The target was a DNA-binding helix-turn-helix protein from Bacillota.

Target sequence: MKNLKALMTKKNITQINLSVQIGVTQETISAYLNNKAKPSADTLIKIADYLNTTTDYLLERTDIDYSINNAFSSSLPQDELQLLDKYRNLSTIDKAKINSYIDGLNDK

Starting nanobody, numbered sequentially along the chain: QVQLVESGGGLVQPRGSLRLSCAASGFVYLIRTTSWYRQAPGKEREMVSTIFFRVDSTNYSDSVKGRFTISRDNAKNTVYLHMNSLKPEDTAVYYCNARGPLGSPWGQGTQVTVSS

Backbone model:
């Protein structure tokens, strides 16, 4: 798992640190890195969420780390982050109303 | 931004119990994990417990397994650490840390003191 190894090096996260967080042994992390074992789906999600990456990047289905830290935190202004929080707290019906209103503004 | 505030620390006798709270505010729906760490005087900060929100899974250090329980209340955006069977070795400042796409903020810490 070359992408996992590269990401751990970039973030200065040791095999011991990752093993403690994920709840596996250091030997298990080494086995993942050397392709001697494969993580379960749940373990893969835990690794992705702890490292703020995607399962596609960890599984080498892409060579591009779509790190949310780089895309969201650096590209979204504070008012857009607040808008997302407000939207998430709406009911399904009220979300549909908001989407329809935005569509209407764009169609003029 | 996400802000974290710990509470619930205090002085307790051995074999006592405490519940720590880590209340999150701000853009909380993007939090992926929350962890409790502790730091005793003269020691490095160590992981105590982590909850993974998207797989609903928990993990504990060996020193606290069977005694501590991490849980969350999504309605209150709060993660708890239920500490039972406390020992003098558990005396430390306890910190919560959230991880997600908007960063990895820390709380201010709350003191837990178990009398010897």
């Amino acid at each position: 798992m070359k992408n996992l190894k590269a990401l751990m090096t970039k973030k200065n996260i040791t095999q011991i640190n990752l093993s403690v967080q994920i709840g596996v042994t250091q030997e298990t992390i080494s086995a993942y890195l050397n392709n001697k074992a494969k993580p379960s789906a749940d373990t893969l999600i835990k690794i992705a969420d702890y490292l703020n990456t995607t399962t596609d990047y960890l599984l080498e289905r892409t060579d591009i780390d779509y790190s949310i830290n780089n895309a969201f935190s650096s590209s979204l202004p504070q008012d857009e982050l607040q808008l997302l929080d407000k939207y998430r707290n709406l009911s399904t019906i009220d979300k549909a109303k908001i989407n329809s209103y935005i569509d209407g503004l764009n169609d003029k | 931004q996400v802000q974290l505030v710990e509470s619930g620390g205090g002085l307790v006798q051995p074999r006592g119990s405490l519940r720590l709270s880590c209340a999150a505010s701000g853009f909380v729906y993007l939090i992926r994990t929350t962890s409790w760490y502790r730091q005793a005087p003269g020691k490095e900060r160590e992981m105590v417990s982590t909850i993974f929100f998207r797989v609903d899974s928990t993990n504990y250090s060996d020193s606290v397994k069977g005694r501590f329980t991490i849980s969350r209340d999504n309605a209150k955006n709060t993660v708890y650490l239920h500490m039972n069977s406390l020992k003098p070795e558990d005396t430390a400042v306890y910190y919560c840390n959230a991880r997600g796409p908007l960063g990895s903020p820390w709380g201010q810490g709350t003191q837990v003191t178990v009398s010897s």

All structures and binding outcomes here were predicted by computation, and none was measured.

## Design 1: F52P

The binder's F52, in CDR2, lay against I22 and K46 on the target's helices. Replacing it with proline was predicted to impair binding severely, and the model could no longer place the nanobody reliably. The ring had probably supplied a broad nonpolar surface for the isoleucine and the lysine's hydrocarbon stem. Proline offers less reach and may also have distorted the backbone.

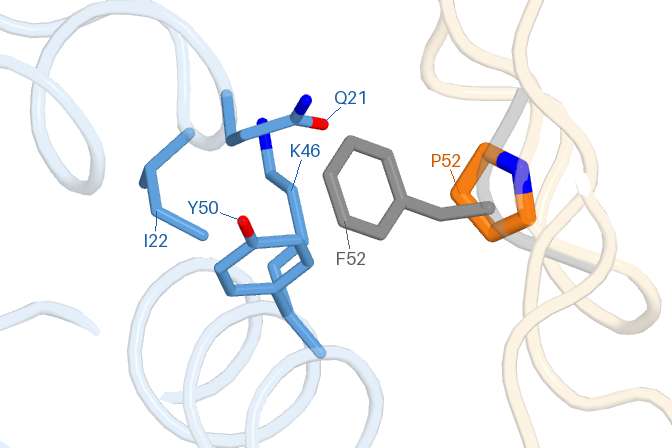
F52P is overlaid on the earlier pose near target Q21, I22, K46 and Y50, with the old side chain gray, the new one orange and target residues blue. The close-ups each come from a single predicted structure, whose polar contacts are dashed; the description keeps to bonds found in a majority of the models.

## Design 2: R54L

The starting design remained the current lead, and its CDR2 residue R54 formed a salt bridge with target D49. Predicted binding fell with R54L. No dependable pose emerged, but leucine cannot pair with a carboxylate, so the lost bridge was the likely cause.

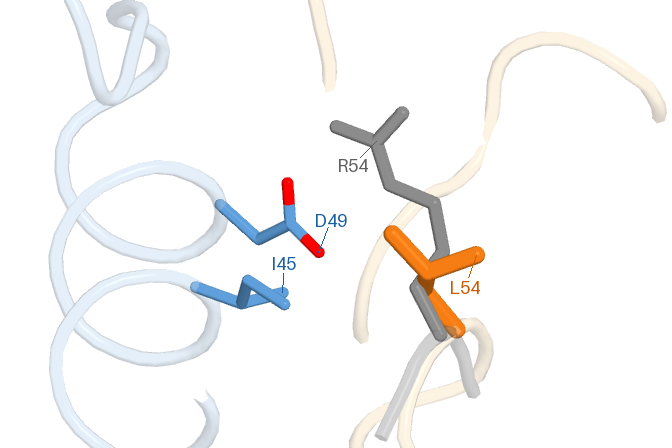
R54L is shown with target I45 and D49.

## Design 3: V55Y

V55, also in the binder's CDR2, nestled against D42, I45 and K46 on one target helix. The mutation to tyrosine was predicted to impair binding greatly. The model did not settle on a complex, possibly because a large ring could not fit where the compact valine had sat.

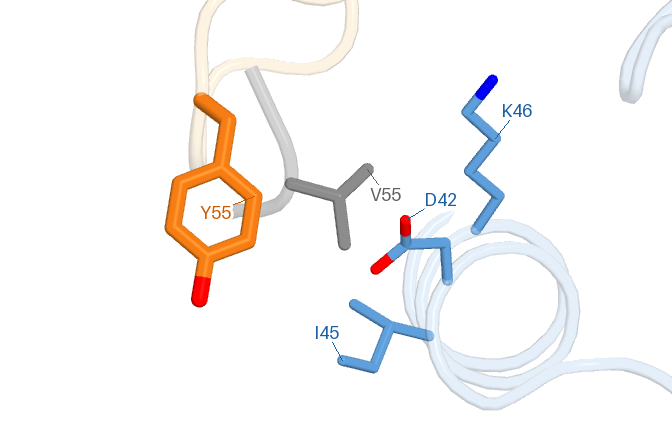
V55Y is shown beside target D42, I45 and K46.

## Design 4: Y29D+R99E+L102I

In the binder's CDR1, Y29 rested on target R88. In CDR3, R99 lay against target Y50 and hydrogen-bonded to its backbone, while L102 contacted target S73. Together the mutations were predicted to improve binding, and this design became the current lead.

The binder's D29 made no lasting contact, E99 stayed against target Y50 without the hydrogen bond, and I102 only grazed target S73 and L81. Elsewhere, binder L30 gained contact with target L81 and D85, and binder R32 formed a salt bridge with D85. Those additions may have outweighed the losses, but no single mutation could be credited.

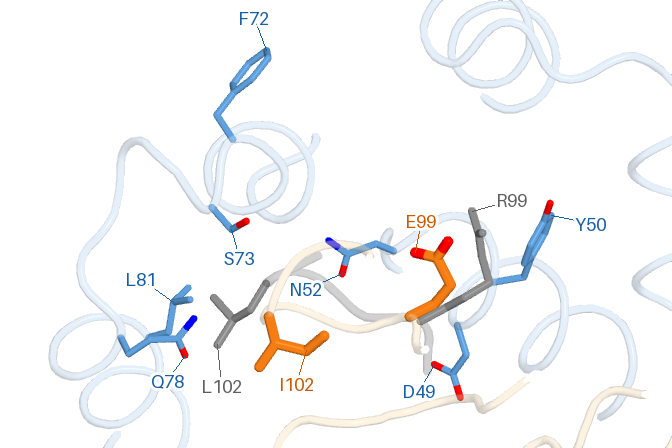
L102I and R99E are shown with target residues including D49, Y50, S73 and L81.

## Design 5: S35D+R54N+G100L

In the current lead, S35 in CDR1 hydrogen-bonded to target Q21, R54 paired with target D49, and the backbone of G100 in CDR3 hydrogen-bonded to target N52. This combination brought a steep drop in predicted binding and left the pose uncertain. Asparagine removed the positive charge at binder position 54, as leucine had in design 2, which probably contributed. Either of the other mutations could have added to the loss.

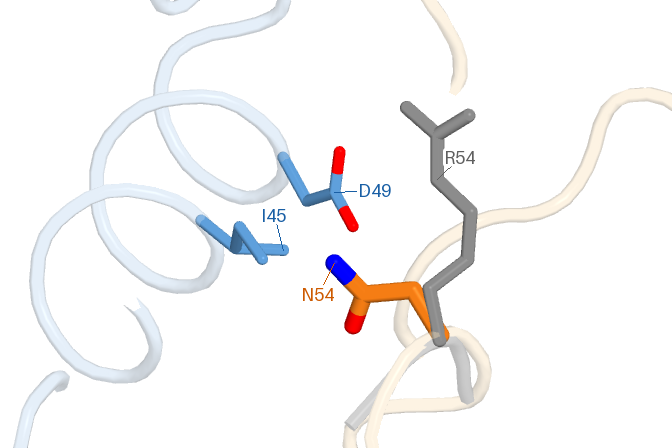
R54N is overlaid on the earlier pose beside target I45 and D49.

## Design 6: F27L+S57T+G100I

The binder's F27, in CDR1, touched target Q78 and Q82. Its S57, in CDR2, hydrogen-bonded to target K46, and G100 made the backbone bond to target N52. Changing all three was predicted to impair binding heavily, and no trustworthy complex was obtained. As in design 5, a bulky residue had replaced glycine, perhaps restricting the CDR3 backbone, though the mutations could not be judged separately.

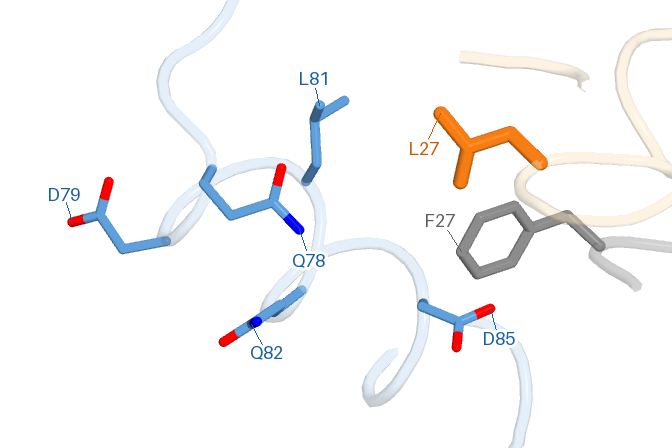
F27L is shown near target Q78, D79, L81, Q82 and D85.

## Design 7: F27H+F53Y+S57D

Binder F27 still lay against target Q78 and Q82, and S57 still bonded to target K46, while F53 in CDR2 had no consistent partner. The three mutations were predicted to improve binding and were carried forward into the new current lead.

The nanobody settled in a different position, with its D57 lying against target K46 and forming a salt bridge to it. Neither H27 nor Y53 engaged the target persistently, and the contacts that binder L30 and R32 had gained with target L81 and D85 disappeared. A charge pair in place of a neutral hydrogen bond was a plausible source of the gain, although S57D was not tested alone. The result also suggested that contacts with the target's C-terminal region were dispensable.

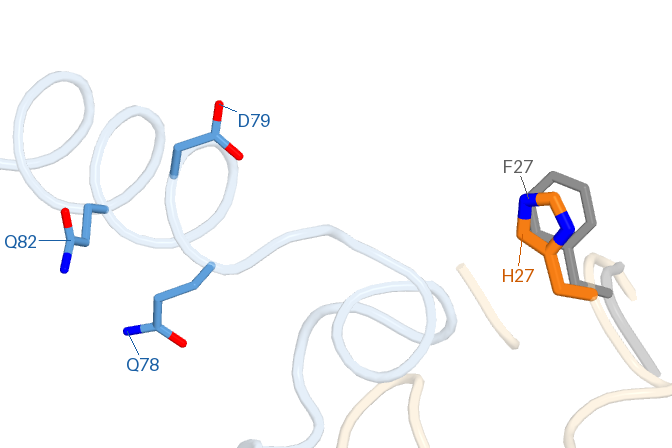
F27H is shown with target Q78, D79 and Q82.

## Design 8: R32Q+T50S+P101V

The binder's R32 lay against target D49, its CDR2 residue T50 hydrogen-bonded to target Q21, and its CDR3 residue P101 contacted target A71. Binding was predicted to be much weaker with this set, and the model found no convincing arrangement. Glutamine removed a positive charge near an aspartate, serine kept the hydroxyl but lost a methyl group, and valine lacked proline's backbone restraint. Any of these could have mattered.

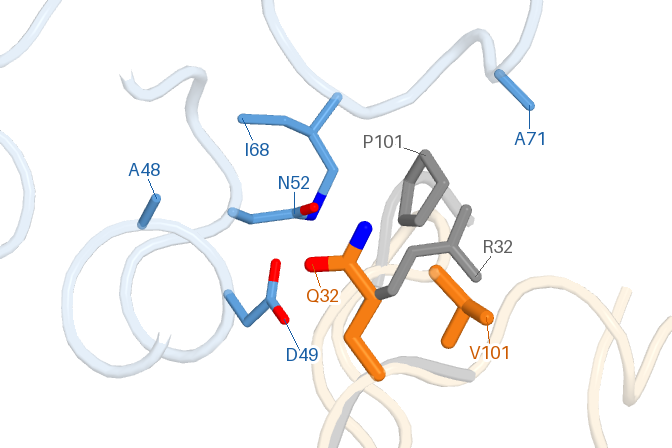
P101V and R32Q are overlaid on the earlier pose near target D49, N52, I68 and A71.

## Design 9: V55I+E99N+S104N

Binder V55 sat against target D42, I45 and K46, E99 touched target Y50, and S104 in CDR3 had no regular contact. The combination was predicted to impair binding substantially.

In an altered pose, the binder's I55 kept target I45 and K46 but lost D42. Its N99 only brushed target D49 and Y50, N104 remained unengaged, and P101 picked up target N69. Even one extra carbon at position 55 may have disturbed the fit, in keeping with design 3, but the looser contact at position 99 was an equally possible cause.

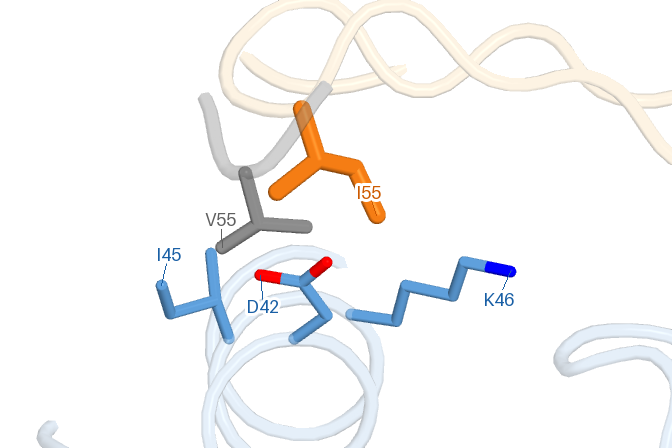
V55I is shown against target D42, I45 and K46.

## Design 10: L30Y+R32I+F52L

In the current lead, L30 in CDR1 skimmed target A71, R32 contacted target D49, and F52 covered target I22 and K46. A large loss of binding was predicted for these mutations, with no reliable placement of the nanobody. Leucine preserved the nonpolar character of binder position 52 but not its flat ring, which may have mattered as in design 1. The lost charge at position 32 and the added bulk at position 30 were other candidates.

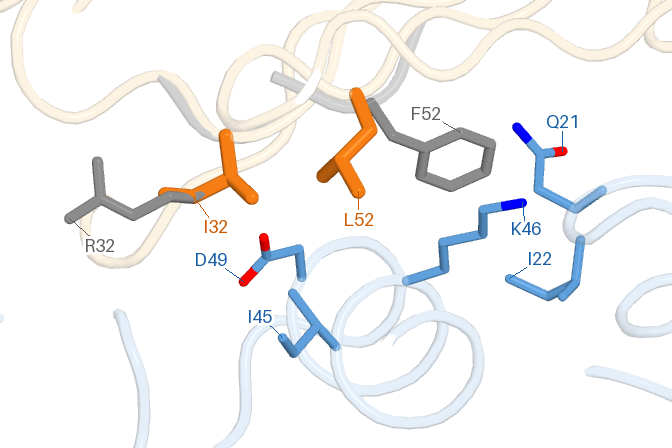
R32I and F52L are overlaid on the earlier pose near target I22, K46 and D49.

## Design 11: T33V

The binder's T33, in CDR1, rested against target D49. Valine here was predicted to improve binding, and the design took over as the current lead.

V33 touched the same target residue, so the contacts did not explain the gain. Valine has nearly threonine's shape, with a methyl in place of the hydroxyl. Since that hydroxyl had shown no hydrogen bond to the target, removing it may have lowered the cost of excluding water from the interface.

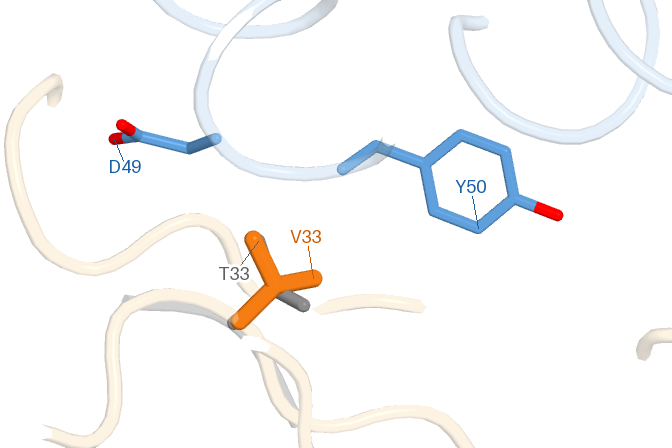
T33V is shown next to target D49 and Y50.

## Design 12: R32V+F52L+G100E

Binder R32 lay against target D49, F52 against target I22 and K46, and G100 bonded through its backbone to target N52. Mutating them together was predicted to impair binding sharply, and the pose became indeterminate. Each position had already been changed in designs that fared poorly. This fitted a preference for the original charge, ring and glycine without showing which counted most.

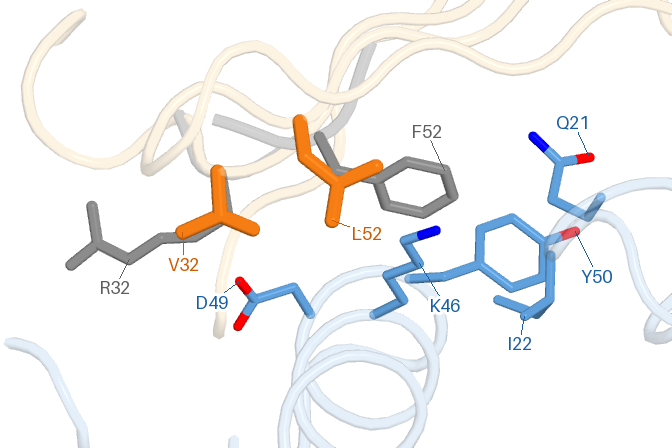
F52L and R32V are overlaid on the earlier pose near target I22, K46, D49 and Y50.

## Design 13: P101L

The binder's P101 now made only glancing contact with target N52. With leucine in its place, the design was predicted to bind less well than the current lead.

The nanobody moved, bringing its L101 against target I68 and D85. Binder H27 reached target Q78, D29 hydrogen-bonded to target Q82, and L30 also touched Q82. These additions did not translate into a better prediction. Proline may have been more useful for shaping CDR3 than for touching the target, which would also fit design 8.

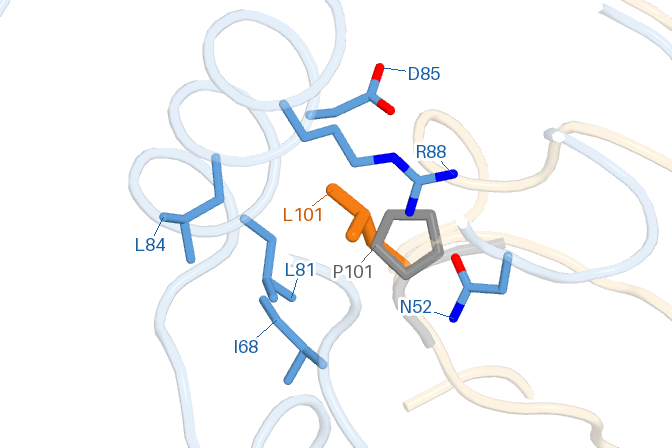
P101L is shown with the old binder overlaid on the new pose, near target N52, I68, L81 and D85.

## Design 14: N59P+G100R+P101V

N59 in the binder's CDR2 hydrogen-bonded to the backbone of target V20 and Q21. Binder G100 bonded to target N52, which P101 lightly touched. The model predicted far poorer binding for this trio.

The binder's P59 lay against target I22 and G23 but lacked the hydrogen bonding that asparagine had provided. R100 kept the backbone bond to target N52 and added contact with target I13 and L51, while V101 had no stable partner. Glycine was therefore not essential for that bond. Losing the polar anchor at position 59, or changing the shape of CDR3, may have caused the decline.

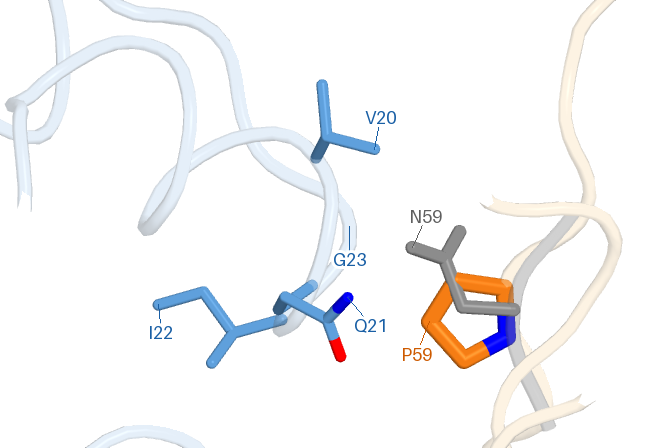
N59P is shown beside target V20, Q21, I22 and G23.

## Design 15: V55R

Binder V55 remained seated against target D42, I45 and K46. Arginine at this position was predicted to impair binding severely.

R55 formed a salt bridge with target D42 but gave up the valine's packing. The neighboring binder residue R54 also turned to D42 and touched target I45, abandoning its bridge to target D49. The new charge pairs apparently could not replace the original arrangement. Along with the tyrosine and isoleucine variants, this suggested that the site suited a small nonpolar side chain.

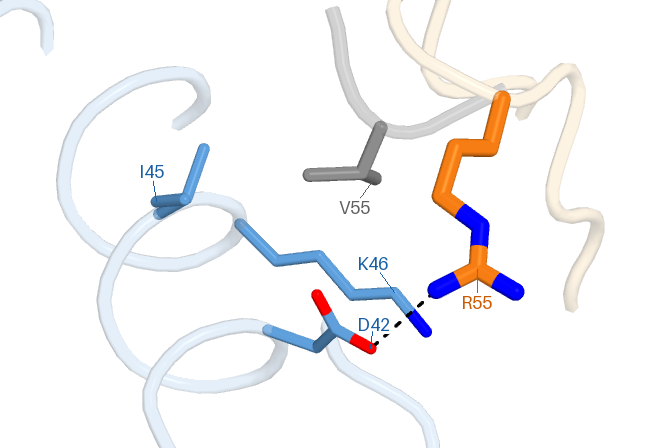
V55R is shown with target D42, I45 and K46.

## Design 16: F52D+N59W+G100S

The binder's F52 covered target I22 and K46, N59 bonded to the backbone of target V20 and Q21, and G100 bonded to target N52. Predicted binding deteriorated greatly with these mutations, and no credible pose remained. Aspartate would have put a charge beside the nonpolar I22, and tryptophan could not readily mimic asparagine's small amide. Both were plausible causes, as was the loss of glycine.

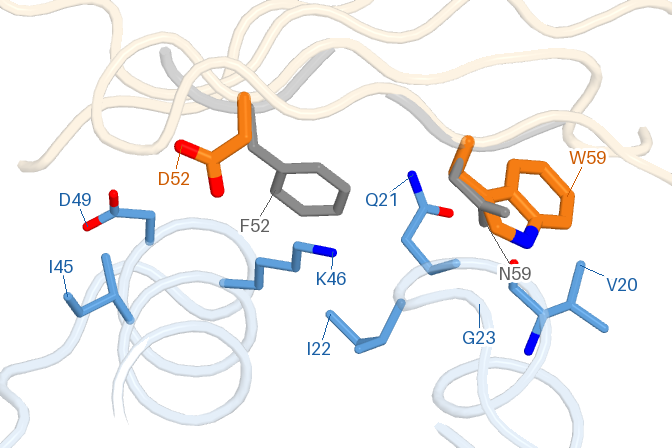
N59W and F52D are overlaid on the earlier pose near target V20, Q21, I22 and K46.

## What the predictions favored

Design 11 was the best overall, carrying F27H+Y29D+T33V+F53Y+S57D+R99E+L102I. It had a confidently modelled interface and was predicted to bind far better than the starting nanobody.

Final sequence: QVQLVESGGGLVQPRGSLRLSCAASGHVDLIRVTSWYRQAPGKEREMVSTIFYRVDDTNYSDSVKGRFTISRDNAKNTVYLHMNSLKPEDTAVYYCNAEGPIGSPWGQGTQVTVSS

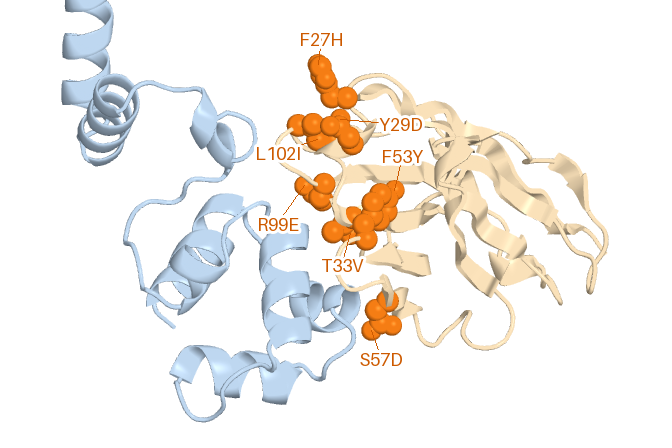
The final complex is shown with the target pale blue, the binder pale orange and the side chains that differ from the start as orange spheres.

The predictions favored a compact site on the target's helices, spanning V20 to I22 and D42 to D49, with CDR2 supplying much of the contact. At binder position 52 they favored an aromatic ring over target I22 and K46, and at position 55 a valine against target D42, I45 and K46. Complementary charges flanked this packing, with binder R54 paired to target D49 and binder D57 to target K46. Binder R32 also lay against D49, as did position 33, where valine did better than threonine.

Polar groups anchored the rest. Target Q21 took hydrogen bonds from binder S35, T50 and framework Y37, while framework M47 rested against target V20 and Q21. Binder N59 held the backbone of those same residues, and the backbone of binder G100 held the target's loop residue N52.

The changes to avoid, on the evidence of single mutations, were proline at binder position 52, leucine at 54 or 101, and a large side chain at 55. Replacing R32, N59 or G100 also always accompanied a predicted loss, though only in combination with other mutations. Extra contacts toward the target's C-terminus were no dependable gain, and the predictions favored preserving the close fit and charge pairs of the central site.